A lone cysteine, in a short loop between helices, marks the site where this antibody Fv meets its target, a helix-turn-helix transcriptional regulator from Microvirga.

Target sequence: MYERPIIPAQLRAGRALLGLSQTELAGRACLPLPTIKRAETDGKLGASAAAVAAIRVALEEQGVIFLEAAGGEGPGVRLRSFGPPDEGLRPNQLTSDNDL

Starting design: VH: EVKLEESGGGLVQPGGSMKLSCVASGITLDEFYMSWVRQSPEKGLEWVAEIFIKKFGAATHYAASVKGRFTISRDDSKSSVYLQMNNLRPEDTGIYYCTTRNYINPDKDYWGQGTSLTVSS VL: DIVLTQSPASLAVSLGQRATISCRASESLSEDGENYLNWFQQRPGQPPKLLIYAASKLKSGVPARFSGSGSGTDFSLNIHPMEEDDTAMYFCQQSYTELLTFGGGTKLEIK

The two are predicted to dock like this:
Amino acid sequence: MYERPIIPAQLRAGRALLGLSQTELAGRACLPLPTIKRAETDGKLGASAAAVAAIRVALEEQGVIFLEAAGGEGPGVRLRSFGPPDEGLRPNQLTSDNDL
Amino acid sequence: EVKLEESGGGLVQPGGSMKLSCVASGITLDEFYMSWVRQSPEKGLEWVAEIFIKKFGAATHYAASVKGRFTISRDDSKSSVYLQMNNLRPEDTGIYYCTTRNYINPDKDYWGQGTSLTVSS
Amino acid sequence: DIVLTQSPASLAVSLGQRATISCRASESLSEDGENYLNWFQQRPGQPPKLLIYAASKLKSGVPARFSGSGSGTDFSLNIHPMEEDDTAMYFCQQSYTELLTFGGGTKLEIK
Repeated sequence: MYERPIIPAQLRAGRALLGLSQTELAGRACLPLPTIKRAETDGKLGASAAAVAAIRVALEEQGVIFLEAAGGEGPGVRLRSFGPPDEGLRPNQLTSDNDL
Repeated sequence: EVKLEESGGGLVQPGGSMKLSCVASGITLDEFYMSWVRQSPEKGLEWVAEIFIKKFGAATHYAASVKGRFTISRDDSKSSVYLQMNNLRPEDTGIYYCTTRNYINPDKDYWGQGTSLTVSS
Repeated sequence: DIVLTQSPASLAVSLGQRATISCRASESLSEDGENYLNWFQQRPGQPPKLLIYAASKLKSGVPARFSGSGSGTDFSLNIHPMEEDDTAMYFCQQSYTELLTFGGGTKLEIK
């Protein structure tokens, strides 16, 4: 029980780094849009653990690295490589709390 | 033509085990989320289990009524999906359908003809 | 789990007339202008078959005499004109959550 679960903010940030809308991510993960919205929301009703895992894998396949909270640092995300347009913008251009 | 063909149903005593199979043709199975749905006169249609696309980790999830007793699996090289059912109960009686799920285009959701399972003394 | 309540449980309709089946959800099935409610037809001895998705969109090959409407928690399936081949069970199904649930079904017959 050392690893912490992926939090909604990490999913939102990972998607934003790739420049994907929630609708585009839903298509890439082959999941309903409401499932994406619930997985990215800090509310009571969330997505299933299976759905969260699938969304995470879909983002990882696109180049997102999920950083767990450890060693006094909070959770985060970054890109595996500085990539072409389909993999998102340069990381320092992505500060989003918003859907794209 | 797309076909999903279920097999492996039959009569089993309570507490017993059974394995259902679903063989797909006319589609590339590894592009689909796959599910089992069952039907009985008492409970109507009930979703039972789903296995996600292998590309995205093949995660599984189950209805509360079967969790811990049933295991869904897939073998995309054989175009097959399986449902291992353990510790069977009379309320598991029904017709079991293998289905695809396509959240992007529901026009591509396919259903098999079903296989009958009876759990009775 | 989202509970879907269909009404009526049984309906007999004269040939050529209108059949209306209702489905009420325990929670809203609408988000961003999309409705996550589907309708299935099941003829005797056959598996369920999709008729309508997203509350109102006809599956390819479904005749235009089938139509769906509604939003939020209240949805309807309409069949007009009623034909002999429409004798079947009809089920609503929500796809708003991964834990798919179905309505209890409506038996539709020719009067």

All structures and binding outcomes here are computed predictions, not measurements. Antibody residues are labelled heavy or light and numbered sequentially along each chain; unlabelled residues belong to the target.

Heavy Tyr33 hydrogen-bonds to the backbone of Ala29 and lies against Cys30 and Leu31. True or false: changing heavy Tyr33 to Trp would improve on the starting design? False, it is predicted to do far worse. No reliable pose emerges, but the bulkier indole probably fits this loop poorly and cannot reproduce the hydroxyl's bond.

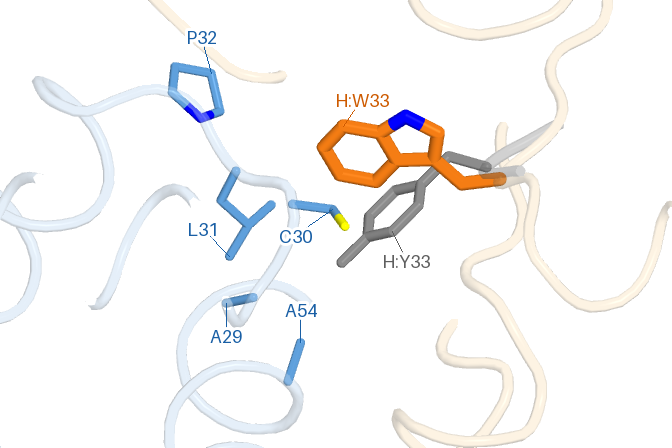
Heavy Tyr33 to Trp, overlaid on the earlier pose near Ala29, Cys30 and Leu31, with the old side chain gray, the new one orange and target residues blue. The close-ups each come from a single predicted structure, whose polar contacts are dashed; some don't hold up in repeat predictions, and the text doesn't count them.

Light Tyr96 rests on Pro34, and its backbone hydrogen-bonds to Arg38. Would the antibody bind better or worse after changing light Tyr96 to Gly? Far worse, by prediction. The variant cannot be placed with confidence. Glycine removes the ring covering the proline and may also loosen CDR-L3.

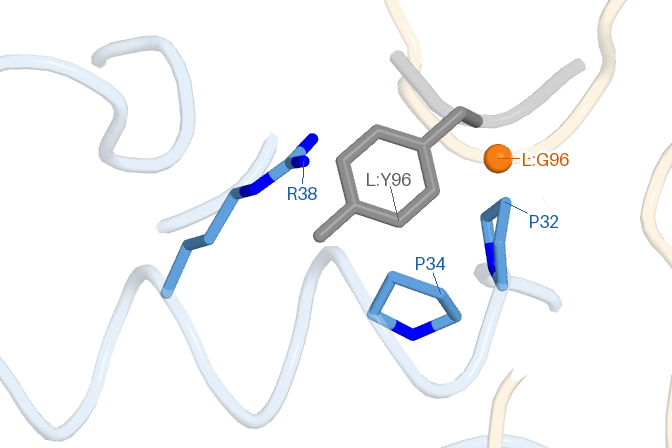
Light Tyr96 to Gly, with Pro32, Pro34 and Arg38.

Heavy Ile104 touches Gly27, and light Tyr36 touches Pro34. How does changing heavy Ile104 to Val and light Tyr36 to Leu affect predicted binding? The variant probably matches the starting design, which is retained. Valine meets Cys30 and leucine still reaches Pro34, so smaller nonpolar side chains seem adequate here.

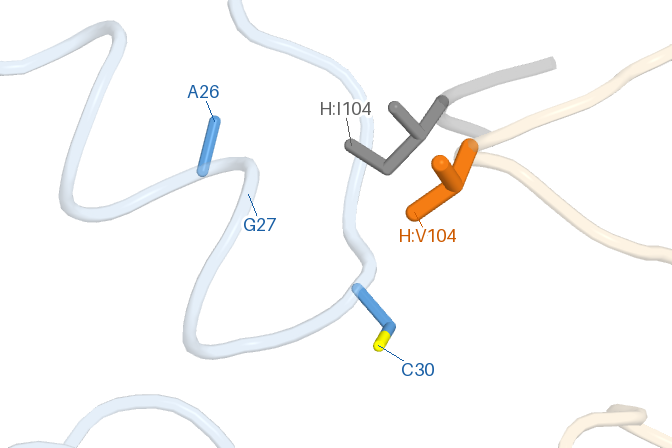
Heavy Ile104 to Val, with Ala26, Gly27 and Cys30.

Heavy Asn105, in CDR-H3, has no lasting contact with the target. True or false: heavy Asn105 to Gln would outperform the starting design? True, it is predicted to bind better and becomes the best design so far. Glutamine makes no lasting contact either, while light Glu98 shifts its packing from Ala51 to Ser48. These contacts do not explain the gain.

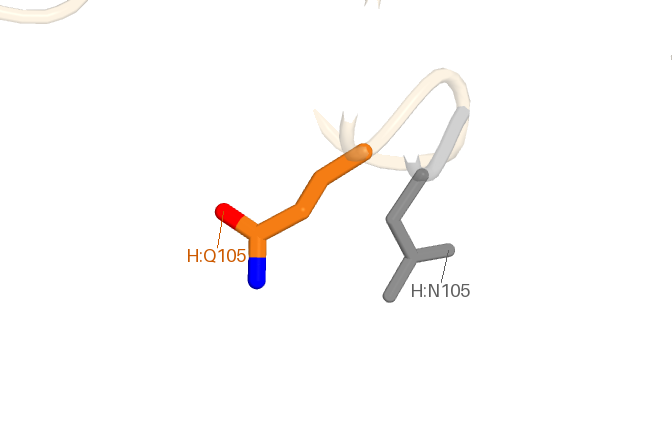
Heavy Asn105 to Gln, with no target residue near enough to draw.

Heavy Phe56 now sits against Ala29, Cys30, Ala54 and Ala58. Would binding be better or worse after changing heavy Phe56 to His? Worse, the prediction suggests. Histidine gains a hydrogen bond to the Ala29 backbone but loses Ala58. This alanine-rich surface probably prefers the larger, nonpolar ring.

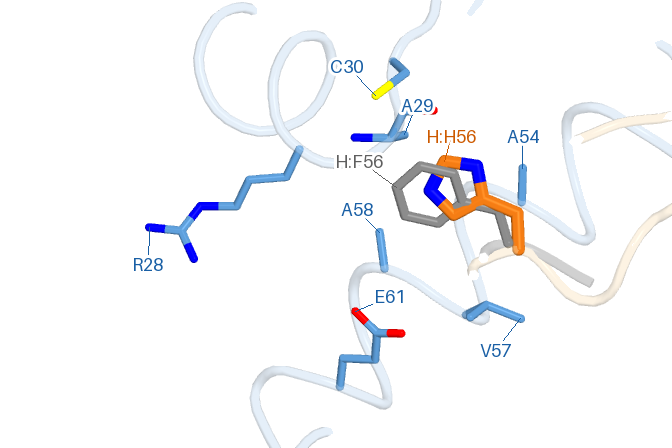
Heavy Phe56 to His, with Ala29, Cys30, Ala54 and Ala58.

Light Glu98 hydrogen-bonds to both the backbone and side chain of Ser48. What does changing light Glu98 to Asp do to predicted binding? It probably matches the best design so far and is not kept. Aspartate holds Ser48 and adds a hydrogen bond to Thr35 and a salt bridge with Arg38. Either acid seems to serve, perhaps because the extra bonds only repay the cost of displacing water.

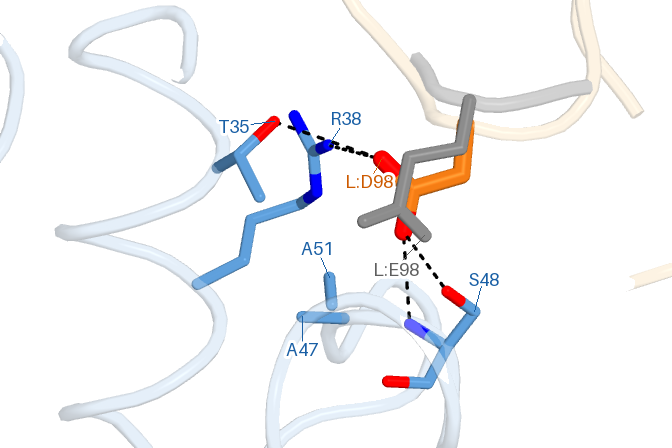
Light Glu98 to Asp, with Thr35, Arg38 and Ser48.

Light Asp32 touches Leu33 and forms a salt bridge with Lys37, while heavy Phe56 covers the alanine patch. True or false: light Asp32 to Glu with heavy Phe56 to His would outperform the best design so far? False, the two are predicted to tie, and neither substitution is kept. Histidine contacts Ala29, Ala54 and Ala58. Glutamate keeps the old contacts and also lies along Lys37, although light Glu31 loses its bridge to that lysine. Since histidine alone does worse, the longer acid may be compensating.

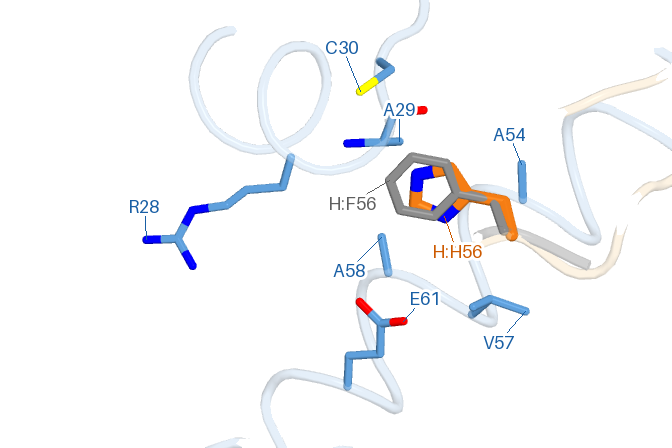
Heavy Phe56 to His in the paired variant, with Ala29, Ala54 and Ala58.

Heavy Tyr33 now bonds to the backbones of Ala29 and Cys30 while leaning on Cys30 and Leu31. Would the antibody bind better or worse after changing heavy Tyr33 to His? Worse, as modelled. Histidine retains only the bond and packing at Cys30, and is probably too short to span the loop. With tryptophan also faring poorly, the position appears to demand tyrosine's particular shape.

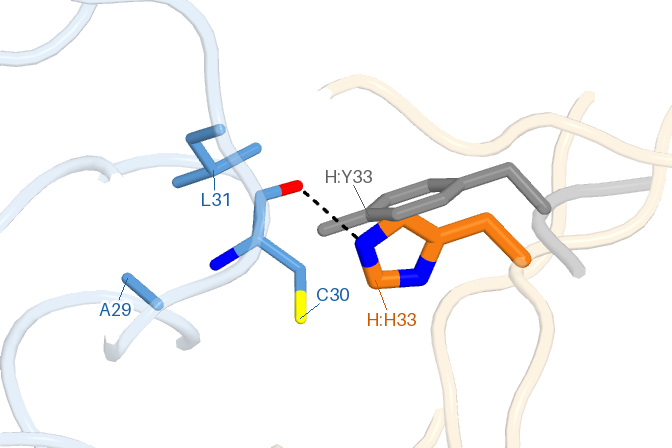
Heavy Tyr33 to His, with Ala29, Cys30 and Leu31.

Light Thr97 lies against Arg38. How does light Thr97 to Ser compare with the best design so far? Predicted binding is about the same, and threonine stays. Serine makes no persistent contact, which suggests that the threonine's packing contributes little.

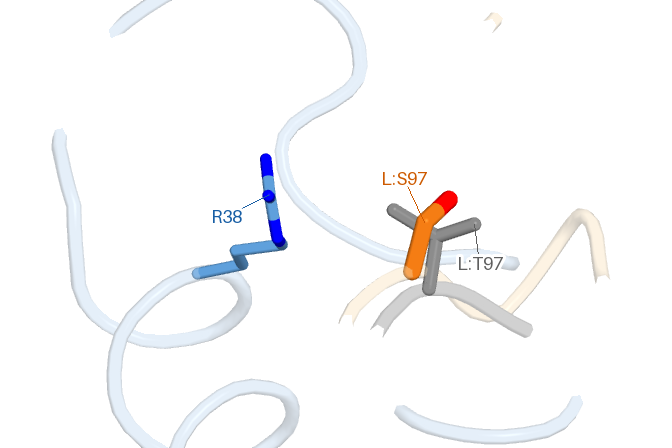
Light Thr97 to Ser, with Arg38.

Heavy Tyr33 holds the stretch from Ala29 to Leu31, and light Glu98 holds Ser48. True or false: heavy Tyr33 to His with light Glu98 to Asp would outperform the best design so far? False, it is expected to underperform. Histidine again reaches only Cys30, aspartate keeps the Ser48 side chain but loses the backbone bond, and light Asp32 leaves Leu33. The single substitutions point to histidine as the likely cause.

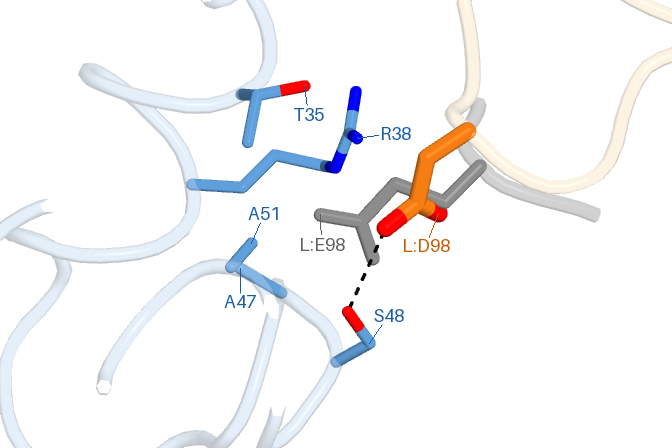
Light Glu98 to Asp in the paired variant, with Thr35, Arg38 and Ser48.

Light Tyr36 rests against Pro34. Would binding be better or worse after changing light Tyr36 to Lys? Worse, according to the prediction. Lysine finds no stable partner, and heavy Tyr33 and heavy Ile104 lose contacts around Cys30. Gains elsewhere, including a salt bridge from heavy Lys55 to Glu61, do not make up for it. Given that the leucine-bearing variant holds level, the proline probably needs a nonpolar neighbor here.

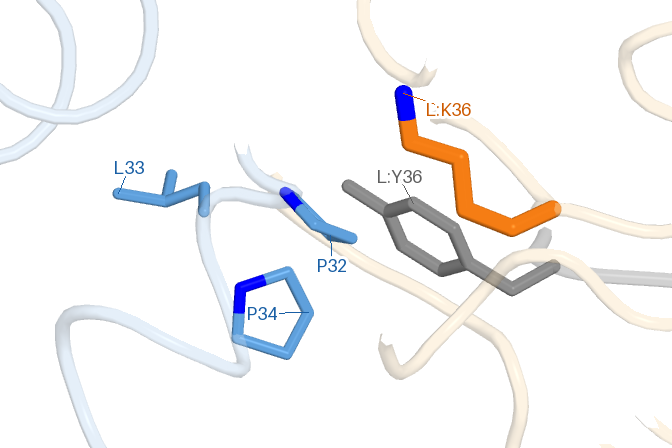
Light Tyr36 to Lys, with Pro32, Leu33 and Pro34.

Heavy Phe56 covers the alanine patch, and heavy Tyr103 lies across Cys30, Leu31 and Pro32. How does changing heavy Phe56 to Gly and heavy Tyr103 to Arg affect the design? It is predicted to fall far below the best design so far. No dependable pose is found. Stripping both rings from a largely nonpolar surface is a plausible cause, though their effects cannot be separated.

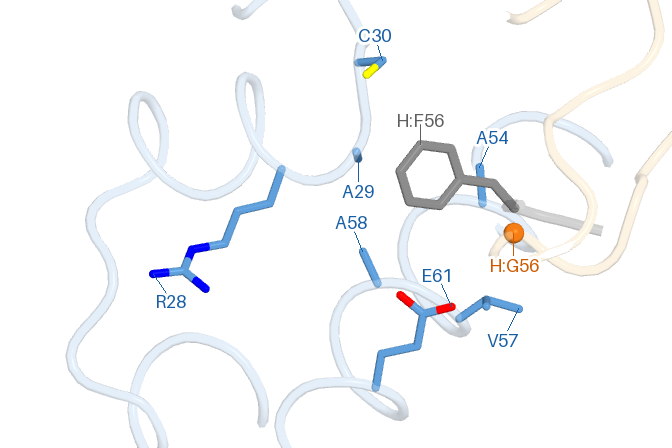
Heavy Phe56 to Gly, with Ala29, Cys30, Ala54 and Ala58.

Light Tyr96 meets Pro34 and Arg38, while heavy Phe56 meets Ala29, Cys30, Ala54 and Ala58. True or false: heavy Phe56 to Met with light Tyr96 to Glu would outperform the best design so far? False, predicted binding is far worse. Methionine reaches only Ala29 and Ala54. Glutamate preserves the tyrosine's contacts, but light Glu31 loses Lys37. Thinner coverage of the alanines, a charge beside the proline, or both may be responsible.

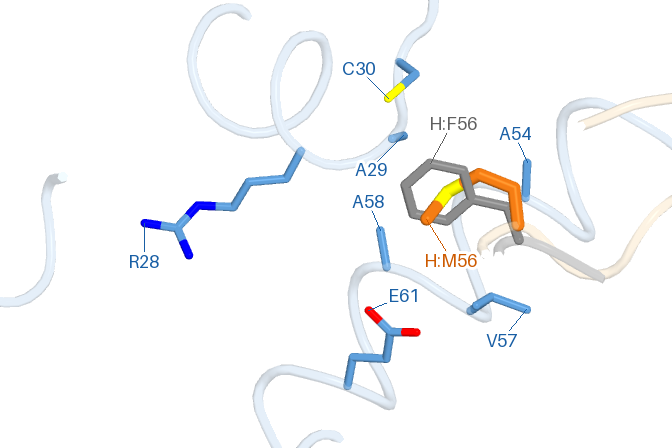
Heavy Phe56 to Met, with Ala29, Cys30, Ala54 and Ala58.

Heavy Phe52 nestles among Leu31, Ala50, Ala51 and Ala54, while heavy Ile53 just grazes Cys30. Would the antibody bind better or worse after changing heavy Phe52 to Asp and heavy Ile53 to Tyr? Far worse, as computed. The pose is uncertain. An acid in that nonpolar hollow is probably costly, although the added bulk of tyrosine may also contribute.

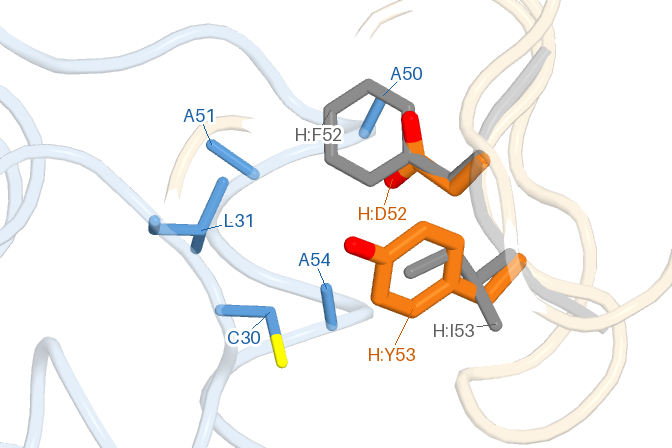
Heavy Phe52 to Asp and heavy Ile53 to Tyr, overlaid on the earlier pose near Cys30, Leu31, Ala50, Ala51 and Ala54.

Heavy Lys55 touches Glu61, and light Asp32 pairs with Lys37 beside Leu33. How does changing heavy Lys55 to Arg and light Asp32 to Glu affect predicted binding? The variant probably outperforms the best design so far, and both substitutions are carried forward. Arginine forms a salt bridge with Glu61 and a hydrogen bond to the Arg28 backbone, while glutamate keeps its bridge and adds packing against Lys37. Heavy Phe56 shifts from Ala58 to Val57, and light Glu31 gains Leu33. Longer side chains of the same charge may reach their partners more easily, but neither can take sole credit.

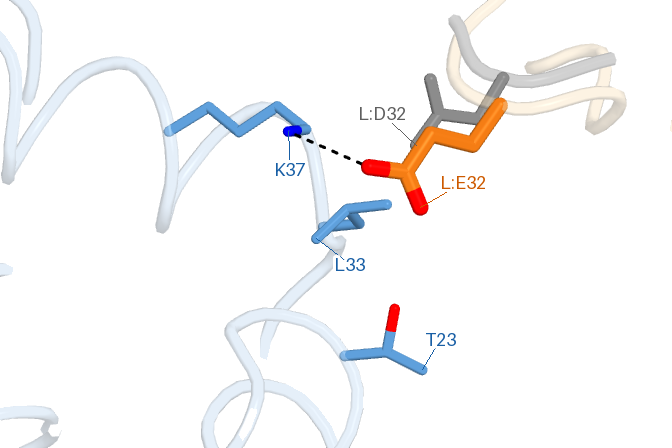
Light Asp32 to Glu, with Thr23, Leu33 and Lys37.

In this design, heavy Tyr33 bonds to the backbones of Ala29 and Cys30, and heavy Phe56 contacts Ala29, Cys30, Ala54 and Val57. True or false: heavy Tyr33 to His with heavy Phe56 to His would outperform it? False, the variant is predicted to do far worse. Heavy His33 keeps only the Cys30 bond. Heavy His56 bonds to the backbones of Arg28 and Ala29 but loses Val57, and heavy Arg55 releases Arg28. Each substitution is unfavorable alone, and new polar bonds apparently cannot replace the larger rings' fit.

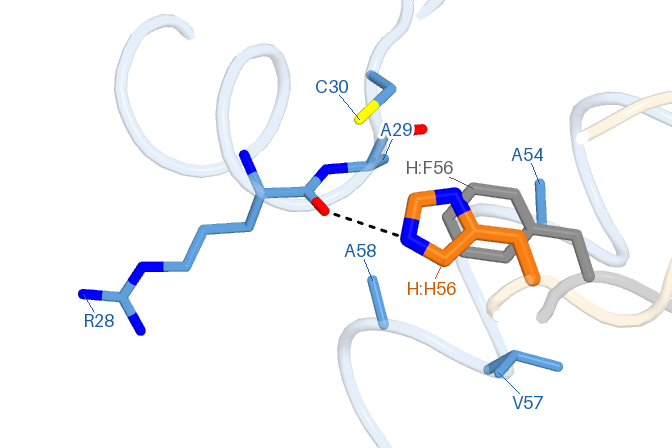
Heavy Phe56 to His, with Arg28, Ala29, Cys30, Ala54 and Val57.

The best design overall carries heavy Asn105 to Gln, heavy Lys55 to Arg and light Asp32 to Glu. It is predicted to bind far better than the starting design, with moderate confidence in the modelled interface.

Final design: VH: EVKLEESGGGLVQPGGSMKLSCVASGITLDEFYMSWVRQSPEKGLEWVAEIFIKRFGAATHYAASVKGRFTISRDDSKSSVYLQMNNLRPEDTGIYYCTTRNYIQPDKDYWGQGTSLTVSS VL: DIVLTQSPASLAVSLGQRATISCRASESLSEEGENYLNWFQQRPGQPPKLLIYAASKLKSGVPARFSGSGSGTDFSLNIHPMEEDDTAMYFCQQSYTELLTFGGGTKLEIK

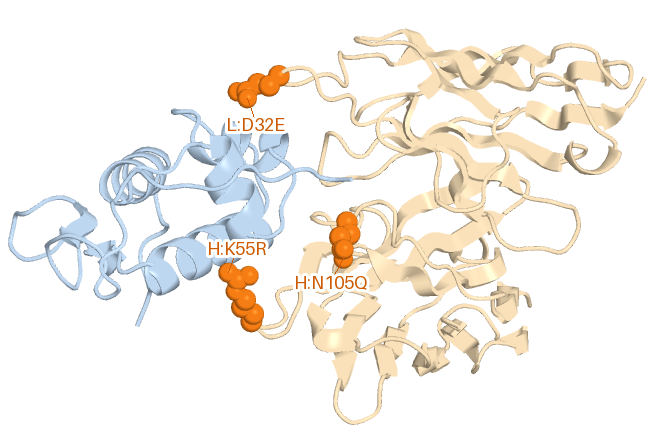
The final complex, with the target pale blue, the antibody pale orange and side chains that differ from the start as orange spheres.

The predictions favor an aromatic center: tyrosine at heavy 33 to bond with the backbone around Cys30, and phenylalanine at heavy 56 to cover the alanine patch. Over Pro34 they favor tyrosine at light 96 and an aromatic or nonpolar side chain at light 36. Heavy Phe52 and heavy Tyr103 also appear worth keeping, on the evidence of paired substitutions only.

Around that center they favor long charged side chains, with arginine at heavy 55 facing Glu61 and glutamate at light 32 facing Lys37. Either acid suits light 98, and glutamine is preferred at heavy 105 for no evident structural reason. They disfavor replacing the central rings with glycine or charged residues, enlarging heavy Tyr33, and giving up nonpolar coverage for an extra hydrogen bond.